# A minibinder against an Amycolatopsis PadR domain

The binder covered a helical surface of the target where a hydrophobic leucine and isoleucine lay beside threonines, arginines and aspartates. The target was the transcription regulator PadR N-terminal domain-containing protein from Amycolatopsis, possibly a single domain of it.

Target sequence: MRAAREMDRLATTFLIGGTDARFTAVALRRDTGLRSSRMLPLLDEMKRLGWITTEWPETDPARAQCYYRLTERGREELSDA

Starting binder, 85 residues: GEIEEAKRRIRAVLAEFERLEPAVFREFEAFAAASERAGEHINAPLFPNQMYDRMTRGQRKTVLKILIRLNALLQLLYRLRAAAQ

Predicted starting complex, target first:
Amino acid sequence: MRAAREMDRLATTFLIGGTDARFTAVALRRDTGLRSSRMLPLLDEMKRLGWITTEWPETDPARAQCYYRLTERGREELSDA
Amino acid sequence: GEIEEAKRRIRAVLAEFERLEPAVFREFEAFAAASERAGEHINAPLFPNQMYDRMTRGQRKTVLKILIRLNALLQLLYRLRAAAQ
């Protein structure tokens, strides 16, 4: 299943970064080698499951840049996979 | 001090990596050197995901544990160096 390997690439990237690392979509694409059309639905699913969260820097609204971060739930559940 | 202790711990983790998975370690070493030259230390993974596809499941578990420890130490070292400037 290609989708399962693609999810594994994302999970690996987040796990290596830990809960303190913040990633843009661009950085995640670079690190995983995934195209946006493949990666974005996976990120949405991970967010729905509570494994990652999005952050929007409130001190810089002009950028409107979204960051992804691993949650503690994500760290625990993805480490078991 | 703290910088030298962090470096010592990093060397120990790298030695463990080389001992446990020498072939993977060689590819990782080349990637890490290239990333260091490019100055990509923040939030960057420590090896290209294409290596991941060539590893067995057991190798992946071993390497993942090593890289989690290594990345934490590299981030610590980065913060210590930045604070020293």

Every structure and outcome here reflects a model's prediction of the interface, not a laboratory measurement. A script chose the swaps, all in the binder, and each trial was compared with the working design, the best one so far.

## Helix 4 and the hydrophobic patch

Trial 1 made the swap N71L. The binder's Asn71, in helix 4, had rested against target Ile16 and hydrogen-bonded to its backbone. The predicted change in binding was a decrease, and the variant could not be placed reliably. Leucine keeps the bulk but lacks the amide, so the lost hydrogen bond was the likely cause.

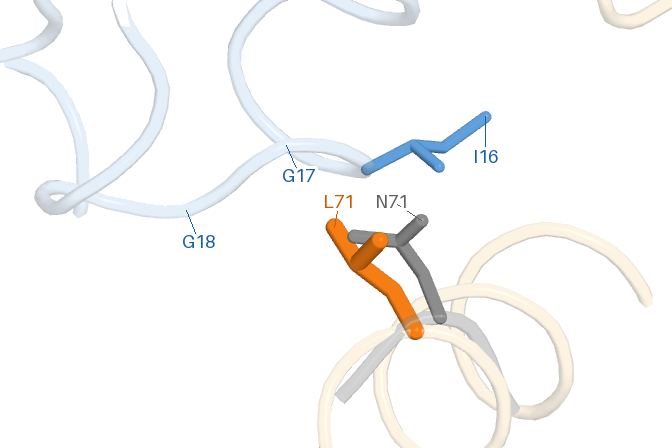
N71L overlaid on the earlier pose near Ile16, Gly17 and Gly18, with the old side chain gray, the new one orange and target residues blue. The close-ups each come from a single predicted structure, whose polar contacts are dashed; the discussion ignores those that don't recur across predictions.

Trial 2 tested I68E, replacing a helix 4 isoleucine that lay against target Leu15. Predicted binding went down relative to the working design, with no dependable docking. Burying a carboxylate against leucine costs hydration and offers no polar partner, which probably explained the drop.

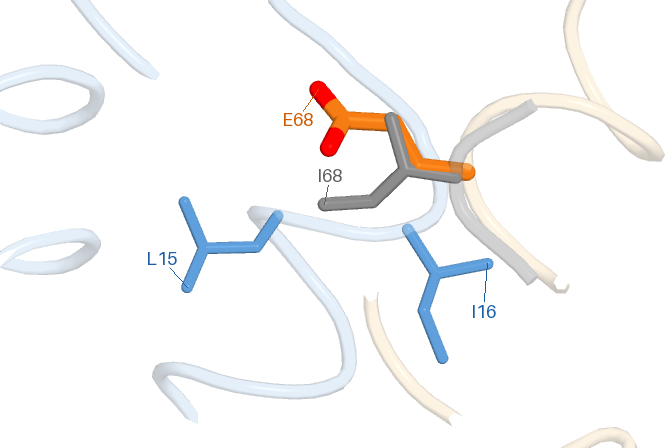
I68E overlaid on the earlier pose near target Leu15 and Ile16.

Trial 3 combined N49Y + L64Y + L67M. Asn49, in helix 3, had touched target Arg9 and Thr32 and hydrogen-bonded to the Asp31 backbone. In helix 4, Leu64 had covered target Leu15 and Ile16, and Leu67 had met Ile16. This binder was predicted to bind more weakly, and its position was uncertain. The tyrosines may have crowded the interface, though no swap was isolated.

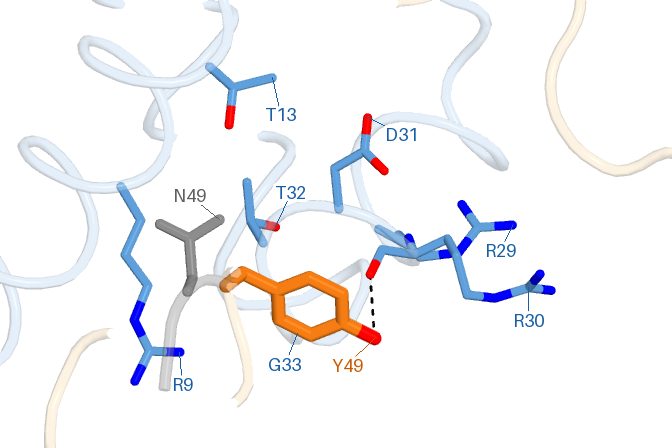
N49Y with target residues including Arg9, Thr13, Asp31 and Thr32.

Trial 4 made L64K alone, at the leucine covering target Leu15 and Ile16. Modelled binding remained comparable, and the swap was not kept. Lys64 lay against target Thr12 instead, while binder Tyr52 lost its packing there. Lysine's long hydrocarbon stem may have stood in for part of the leucine while leaving the charge in water.

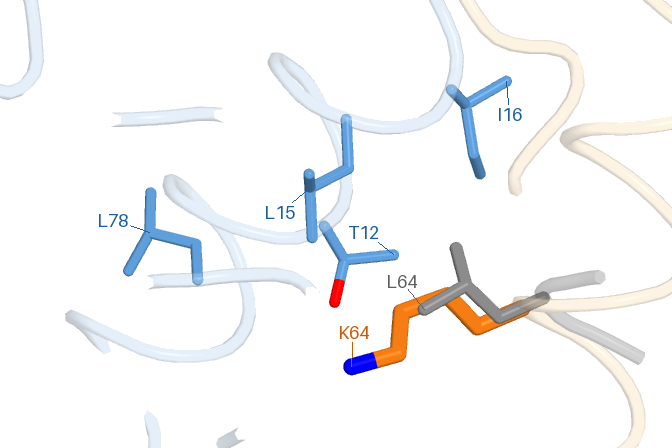
L64K with target Thr12, Leu15, Ile16 and Leu78.

## Helices 3 and 4 and the nearby loop

Trial 5 introduced Y52P + R60L + I68V. Tyr52, in helix 3, had both packed against and hydrogen-bonded to target Asp8 and Thr12. Arg60, in helix 4, had sat near the similarly charged target Arg5, and Ile68 against Leu15. The prediction was a decrease in binding, with no trustworthy arrangement. Proline removes the ring and hydroxyl and can distort a helix, plausibly outweighing any relief of charge repulsion.

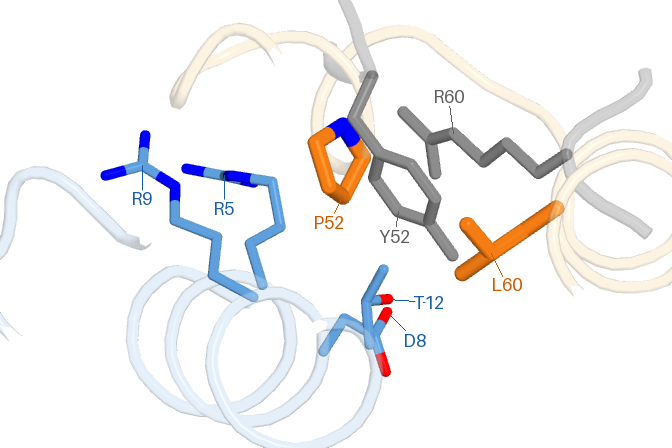
Y52P + R60L with target Arg5, Asp8, Arg9 and Thr12.

Trial 6 tried N49Q + R60E + L64I, at the residues facing the target's Asp31 backbone, Arg5 and Leu15–Ile16 patch, respectively. Computed binding fell below that of the working design, and the docking was unresolved. Glutamate should in principle suit Arg5, so the longer amide or the differently branched isoleucine may have fitted poorly, but the effects could not be separated.

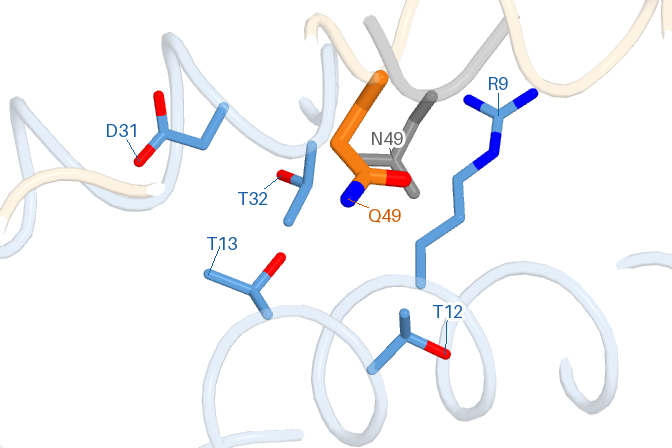
N49Q with target Arg9, Thr12, Thr13, Asp31 and Thr32.

Trial 7 applied N43E + L67W + I68G. The loop residue Asn43 had touched target Phe23, while Leu67 and Ile68 had met Ile16 and Leu15. Weaker binding was predicted, without a reliable placement. Glycine removes a packing side chain and favors helices poorly, and tryptophan needs much more room than leucine, so either could have disturbed helix 4.

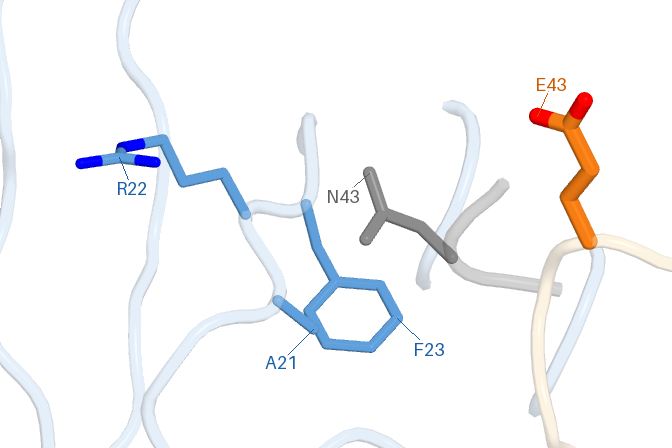
N43E overlaid on the earlier pose near target Ala21, Arg22 and Phe23.

Trial 8 brought together D53I + L64W + N71E. Asp53, in helix 3, had formed salt bridges with target Arg5 and Arg9. Leu64 had covered the hydrophobic patch, and Asn71 had bonded to the Ile16 backbone. Predicted binding deteriorated, and no convincing complex emerged. Losing the salt bridges, adding a bulky ring and exchanging an amide for a carboxylate were all possible causes.

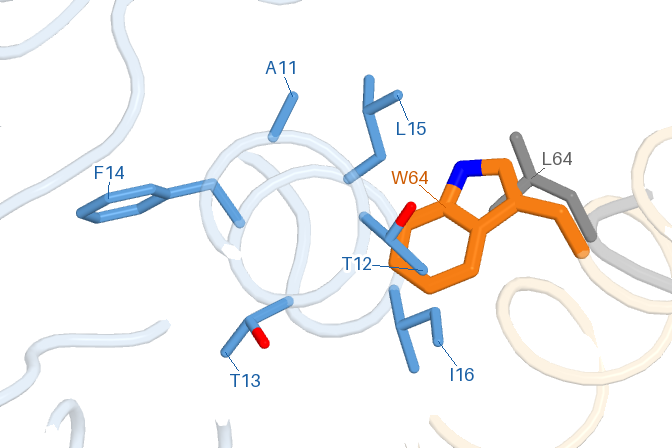
L64W overlaid on the earlier pose near target residues including Thr12, Leu15 and Ile16.

Trial 9 tested E36A + A44P + T62R. Glu36 in helix 2 and Thr62 in helix 4 had made no consistent contact, and Ala44 in helix 3 had only grazed target Arg30. Predicted binding was essentially unchanged, and the swaps were not carried forward. Pro44 met target Phe23, the other two stayed off the target, and binder Asn49 lost its bond to the Asp31 backbone. The gain and loss may have cancelled.

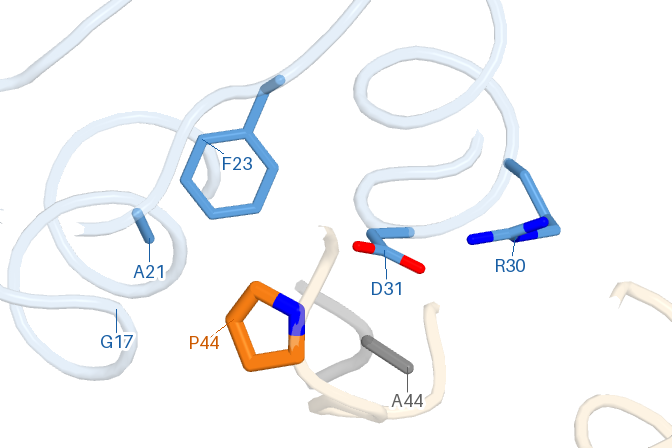
A44P with target residues including Phe23, Arg30 and Asp31.

Trial 10 made Y52F + R60K + N71H. Tyr52 had hydrogen-bonded to target Asp8 and Thr12, Arg60 had neighbored Arg5, and Asn71 had bonded to the Ile16 backbone. Modelled binding was down against the working design, with an uncertain docking. Phenylalanine lacks the hydroxyl and histidine shifts the hydrogen-bonding atoms, so polar contacts may have suffered while lysine kept the like charge.

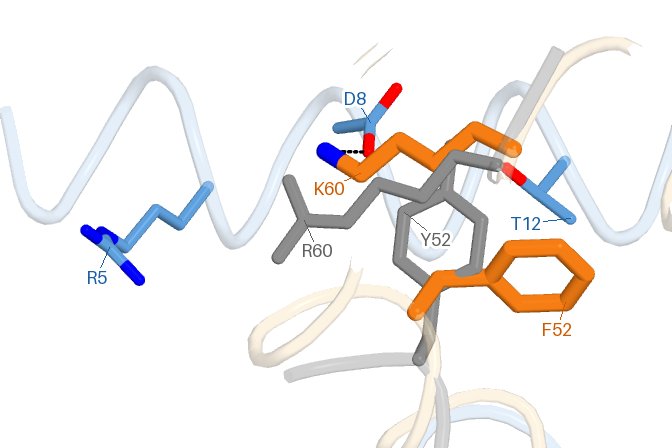
Y52F + R60K with target Arg5, Asp8 and Thr12.

## Helix 3 and its neighbors

Trial 11 made the single swap F47M, at a helix 3 phenylalanine with no consistent target contact. This binder was predicted to bind more strongly and became the working design. Met47 lay against target Thr12 and Ile16 and made a backbone hydrogen bond with Arg9. Binder Asn49 gained a bond to Arg9 and lost the one to the Asp31 backbone. Binder Tyr52 stopped packing against Thr12, and Asp53 lost its bridge to Arg9. The flexible methionine probably reached nonpolar surface that the rigid ring had not.

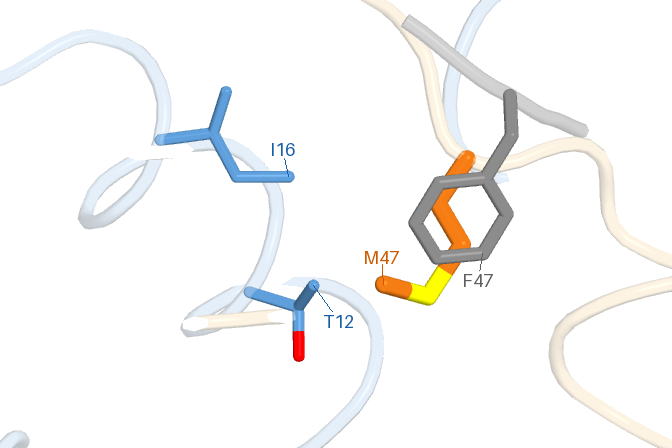
F47M with target Thr12 and Ile16.

Trial 12 tried N43G + N49A + N71H on this design. Asn43 had brushed target Arg22, Phe23 and Ala27. Asn49 had touched Thr32 and hydrogen-bonded to its backbone and to Arg9, and Asn71 still held the Ile16 backbone. Predicted binding deteriorated sharply, leaving no credible placement. Changing both hydrogen-bonding asparagines at once may have loosened the two contact helices together.

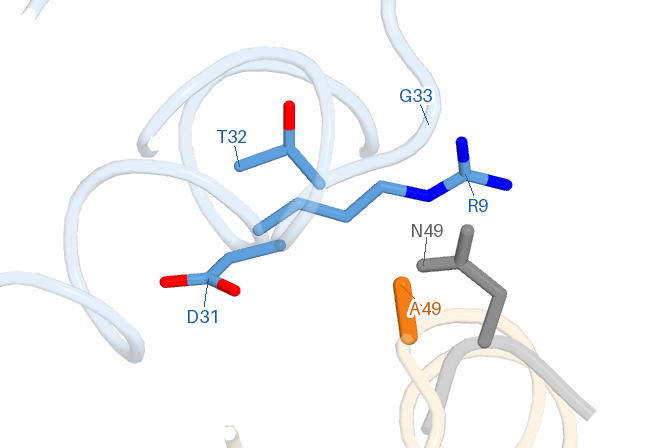
N49A with target Arg9, Asp31, Thr32 and Gly33.

Trial 13 combined P45W + N49E + Y52D in helix 3. Pro45 had no lasting contact in the working design, Asn49 had bonded to target Arg9 and Thr32, and Tyr52 had lain against Arg5 and Arg9 while bonding to Asp8. The prediction was a large decrease in binding, with the docking undetermined. Despite the nearby arginines, the new acids may have been repelled by target Asp8 and Asp31, and the tyrosine ring was gone too.

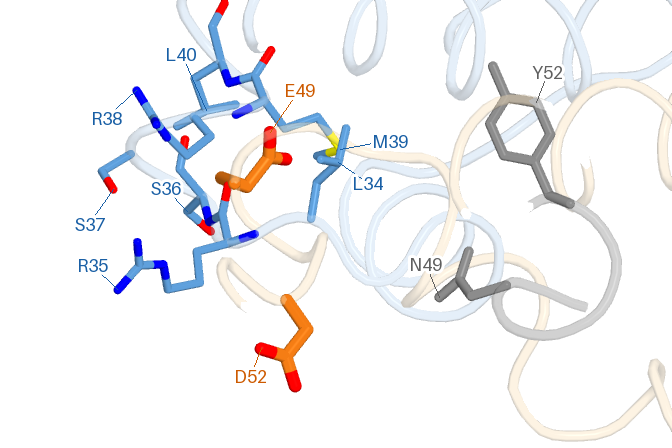
N49E + Y52D overlaid on the earlier pose, with target residues Leu34 through Leu40.

Trial 14 introduced V24I + A44V + D53E. Val24 in helix 2 and Ala44 had no regular target contact, while Asp53 had paired with target Arg5. Computed binding dropped below the working design's, and the complex was poorly defined. The contacts did not explain this well, although the longer glutamate might have misplaced the charge.

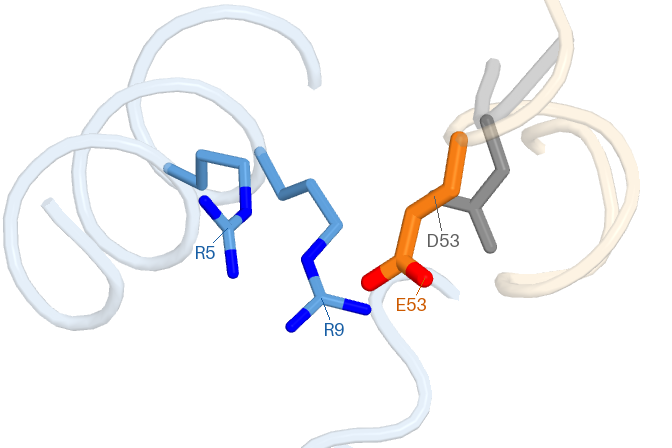
D53E with target Arg5 and Arg9.

Trial 15 applied Y52F + R60K + I68V. Tyr52 had contacted target Arg5, Asp8 and Arg9, Arg60 had sat near Arg5, and Ile68 had touched Leu15. The variant was expected to bind more weakly and had no dependable placement. It shared two swaps with trial 10, again suggesting a role for the tyrosine hydroxyl, though lysine or the smaller valine could have contributed.

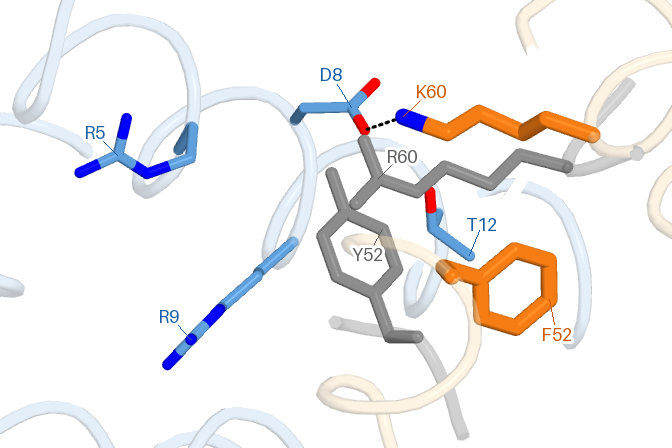
Y52F + R60K with target Arg5, Asp8, Arg9 and Thr12.

Trial 16 made Y52L alone, replacing the ring that lay against target Arg5 and Arg9 and the hydroxyl that reached Asp8. Modelled binding deteriorated. Leu52 only grazed target Thr12, and binder Met47 lost its contacts with Arg9 and Ile16. Binder Asn49 exchanged its Arg9 hydrogen bond for packing and regained the Asp31 backbone, and Asp53 recovered its bridge to Arg9. These gains apparently could not replace tyrosine, whose ring suits arginine side chains and whose hydroxyl suits aspartate.

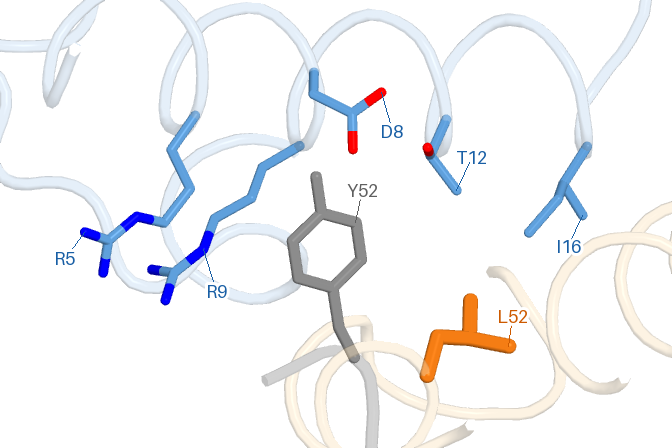
Y52L with target Arg5, Asp8, Arg9, Thr12 and Ile16.

## The loop and the start of helix 3

Trial 17 tested N43L, at the loop residue that had brushed target Arg22, Phe23 and Ala27. No real change in binding was predicted, and Asn43 was retained. Leu43 made no persistent contact, suggesting that this position contributed little in that arrangement.

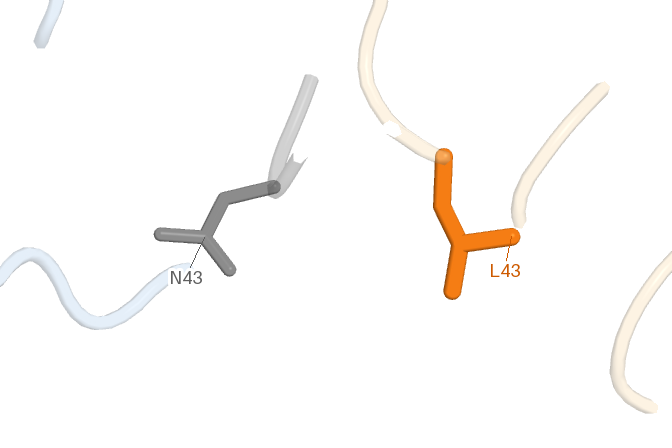
N43L with the old binder overlaid on the new pose and no target residue close enough to draw.

Trial 18 combined K7R + A12E + P48H. The binder's Lys7 and Ala12, in helix 1, had made no consistent contact, and Pro48 in helix 3 had lightly touched target Arg9. Predicted binding rose far above the working design's, and all three swaps were kept. The binder shifted, and His48 settled against target Thr12 and Ile16 while the helix 1 residues stayed off the interface. On the binder, Asn43 gained a hydrogen bond to Asp31, Pro45 reached Ile16, and Asn49 packed against Arg9 instead of bonding to it. Met47 lost its Arg9 and Ile16 contacts. The histidine ring may have filled this partly polar surface better, or removing proline may have relaxed helix 3, but no variant isolated P48H.

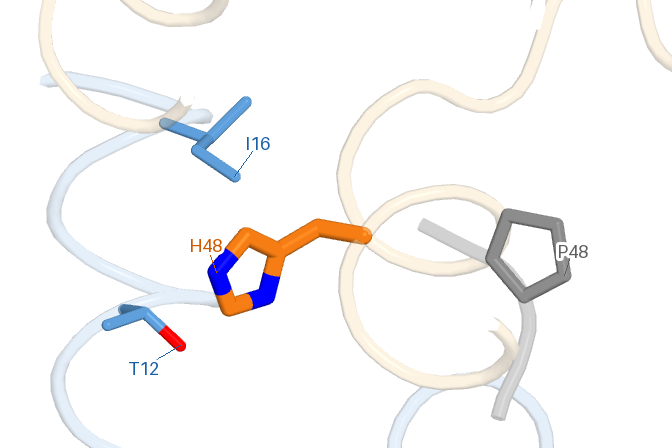
P48H with target Thr12 and Ile16, the old binder overlaid on the new pose.

## What the target wants from a binder

The best design carried K7R + A12E + F47M + P48H. It was predicted to bind far better than the start, with a confidently modelled interface.

Final sequence: GEIEEARRRIREVLAEFERLEPAVFREFEAFAAASERAGEHINAPLMHNQMYDRMTRGQRKTVLKILIRLNALLQLLYRLRAAAQ

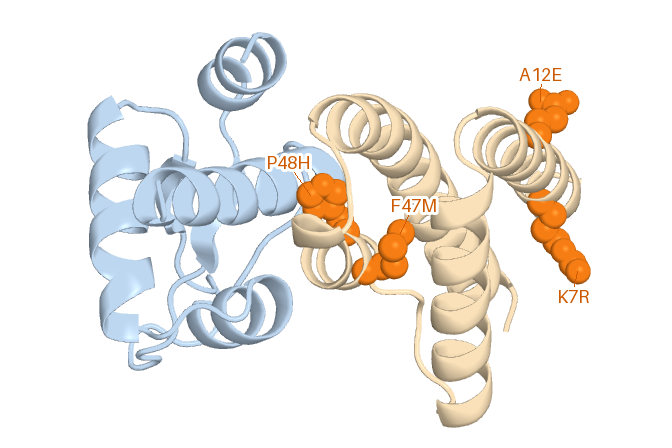
The final complex, with the target pale blue, the binder pale orange and side chains that differ from the start as orange spheres.

The predictions favored close packing around target Thr12, Leu15 and Ile16. Binder Leu64, Leu67 and Ile68 covered this patch from helix 4, and Pro45 and His48 joined from helix 3. Methionine was preferred to phenylalanine at position 47, although it ended without a steady contact.

Around that patch, the predictions favored precisely placed polar groups. Binder Asn71 bonded to the target's Ile16 backbone, Asn49 to Thr13 and the Asp31 backbone, and Asn43 to Asp31, which Leu46 also touched. Tyr52 offered a ring to target Arg5 and Arg9 and a hydroxyl to Asp8, while Asp53 paired with Arg9.

The clearest swaps to avoid, each predicted to weaken binding on its own, were leucine at position 52 or 71 and glutamate at 68. Large aromatics at 64 or 67 and replacements of Asn49 or Asp53 also fared poorly, but only in combinations. Lysine at 64 and leucine at 43 were tolerated in earlier designs, without predicted gain.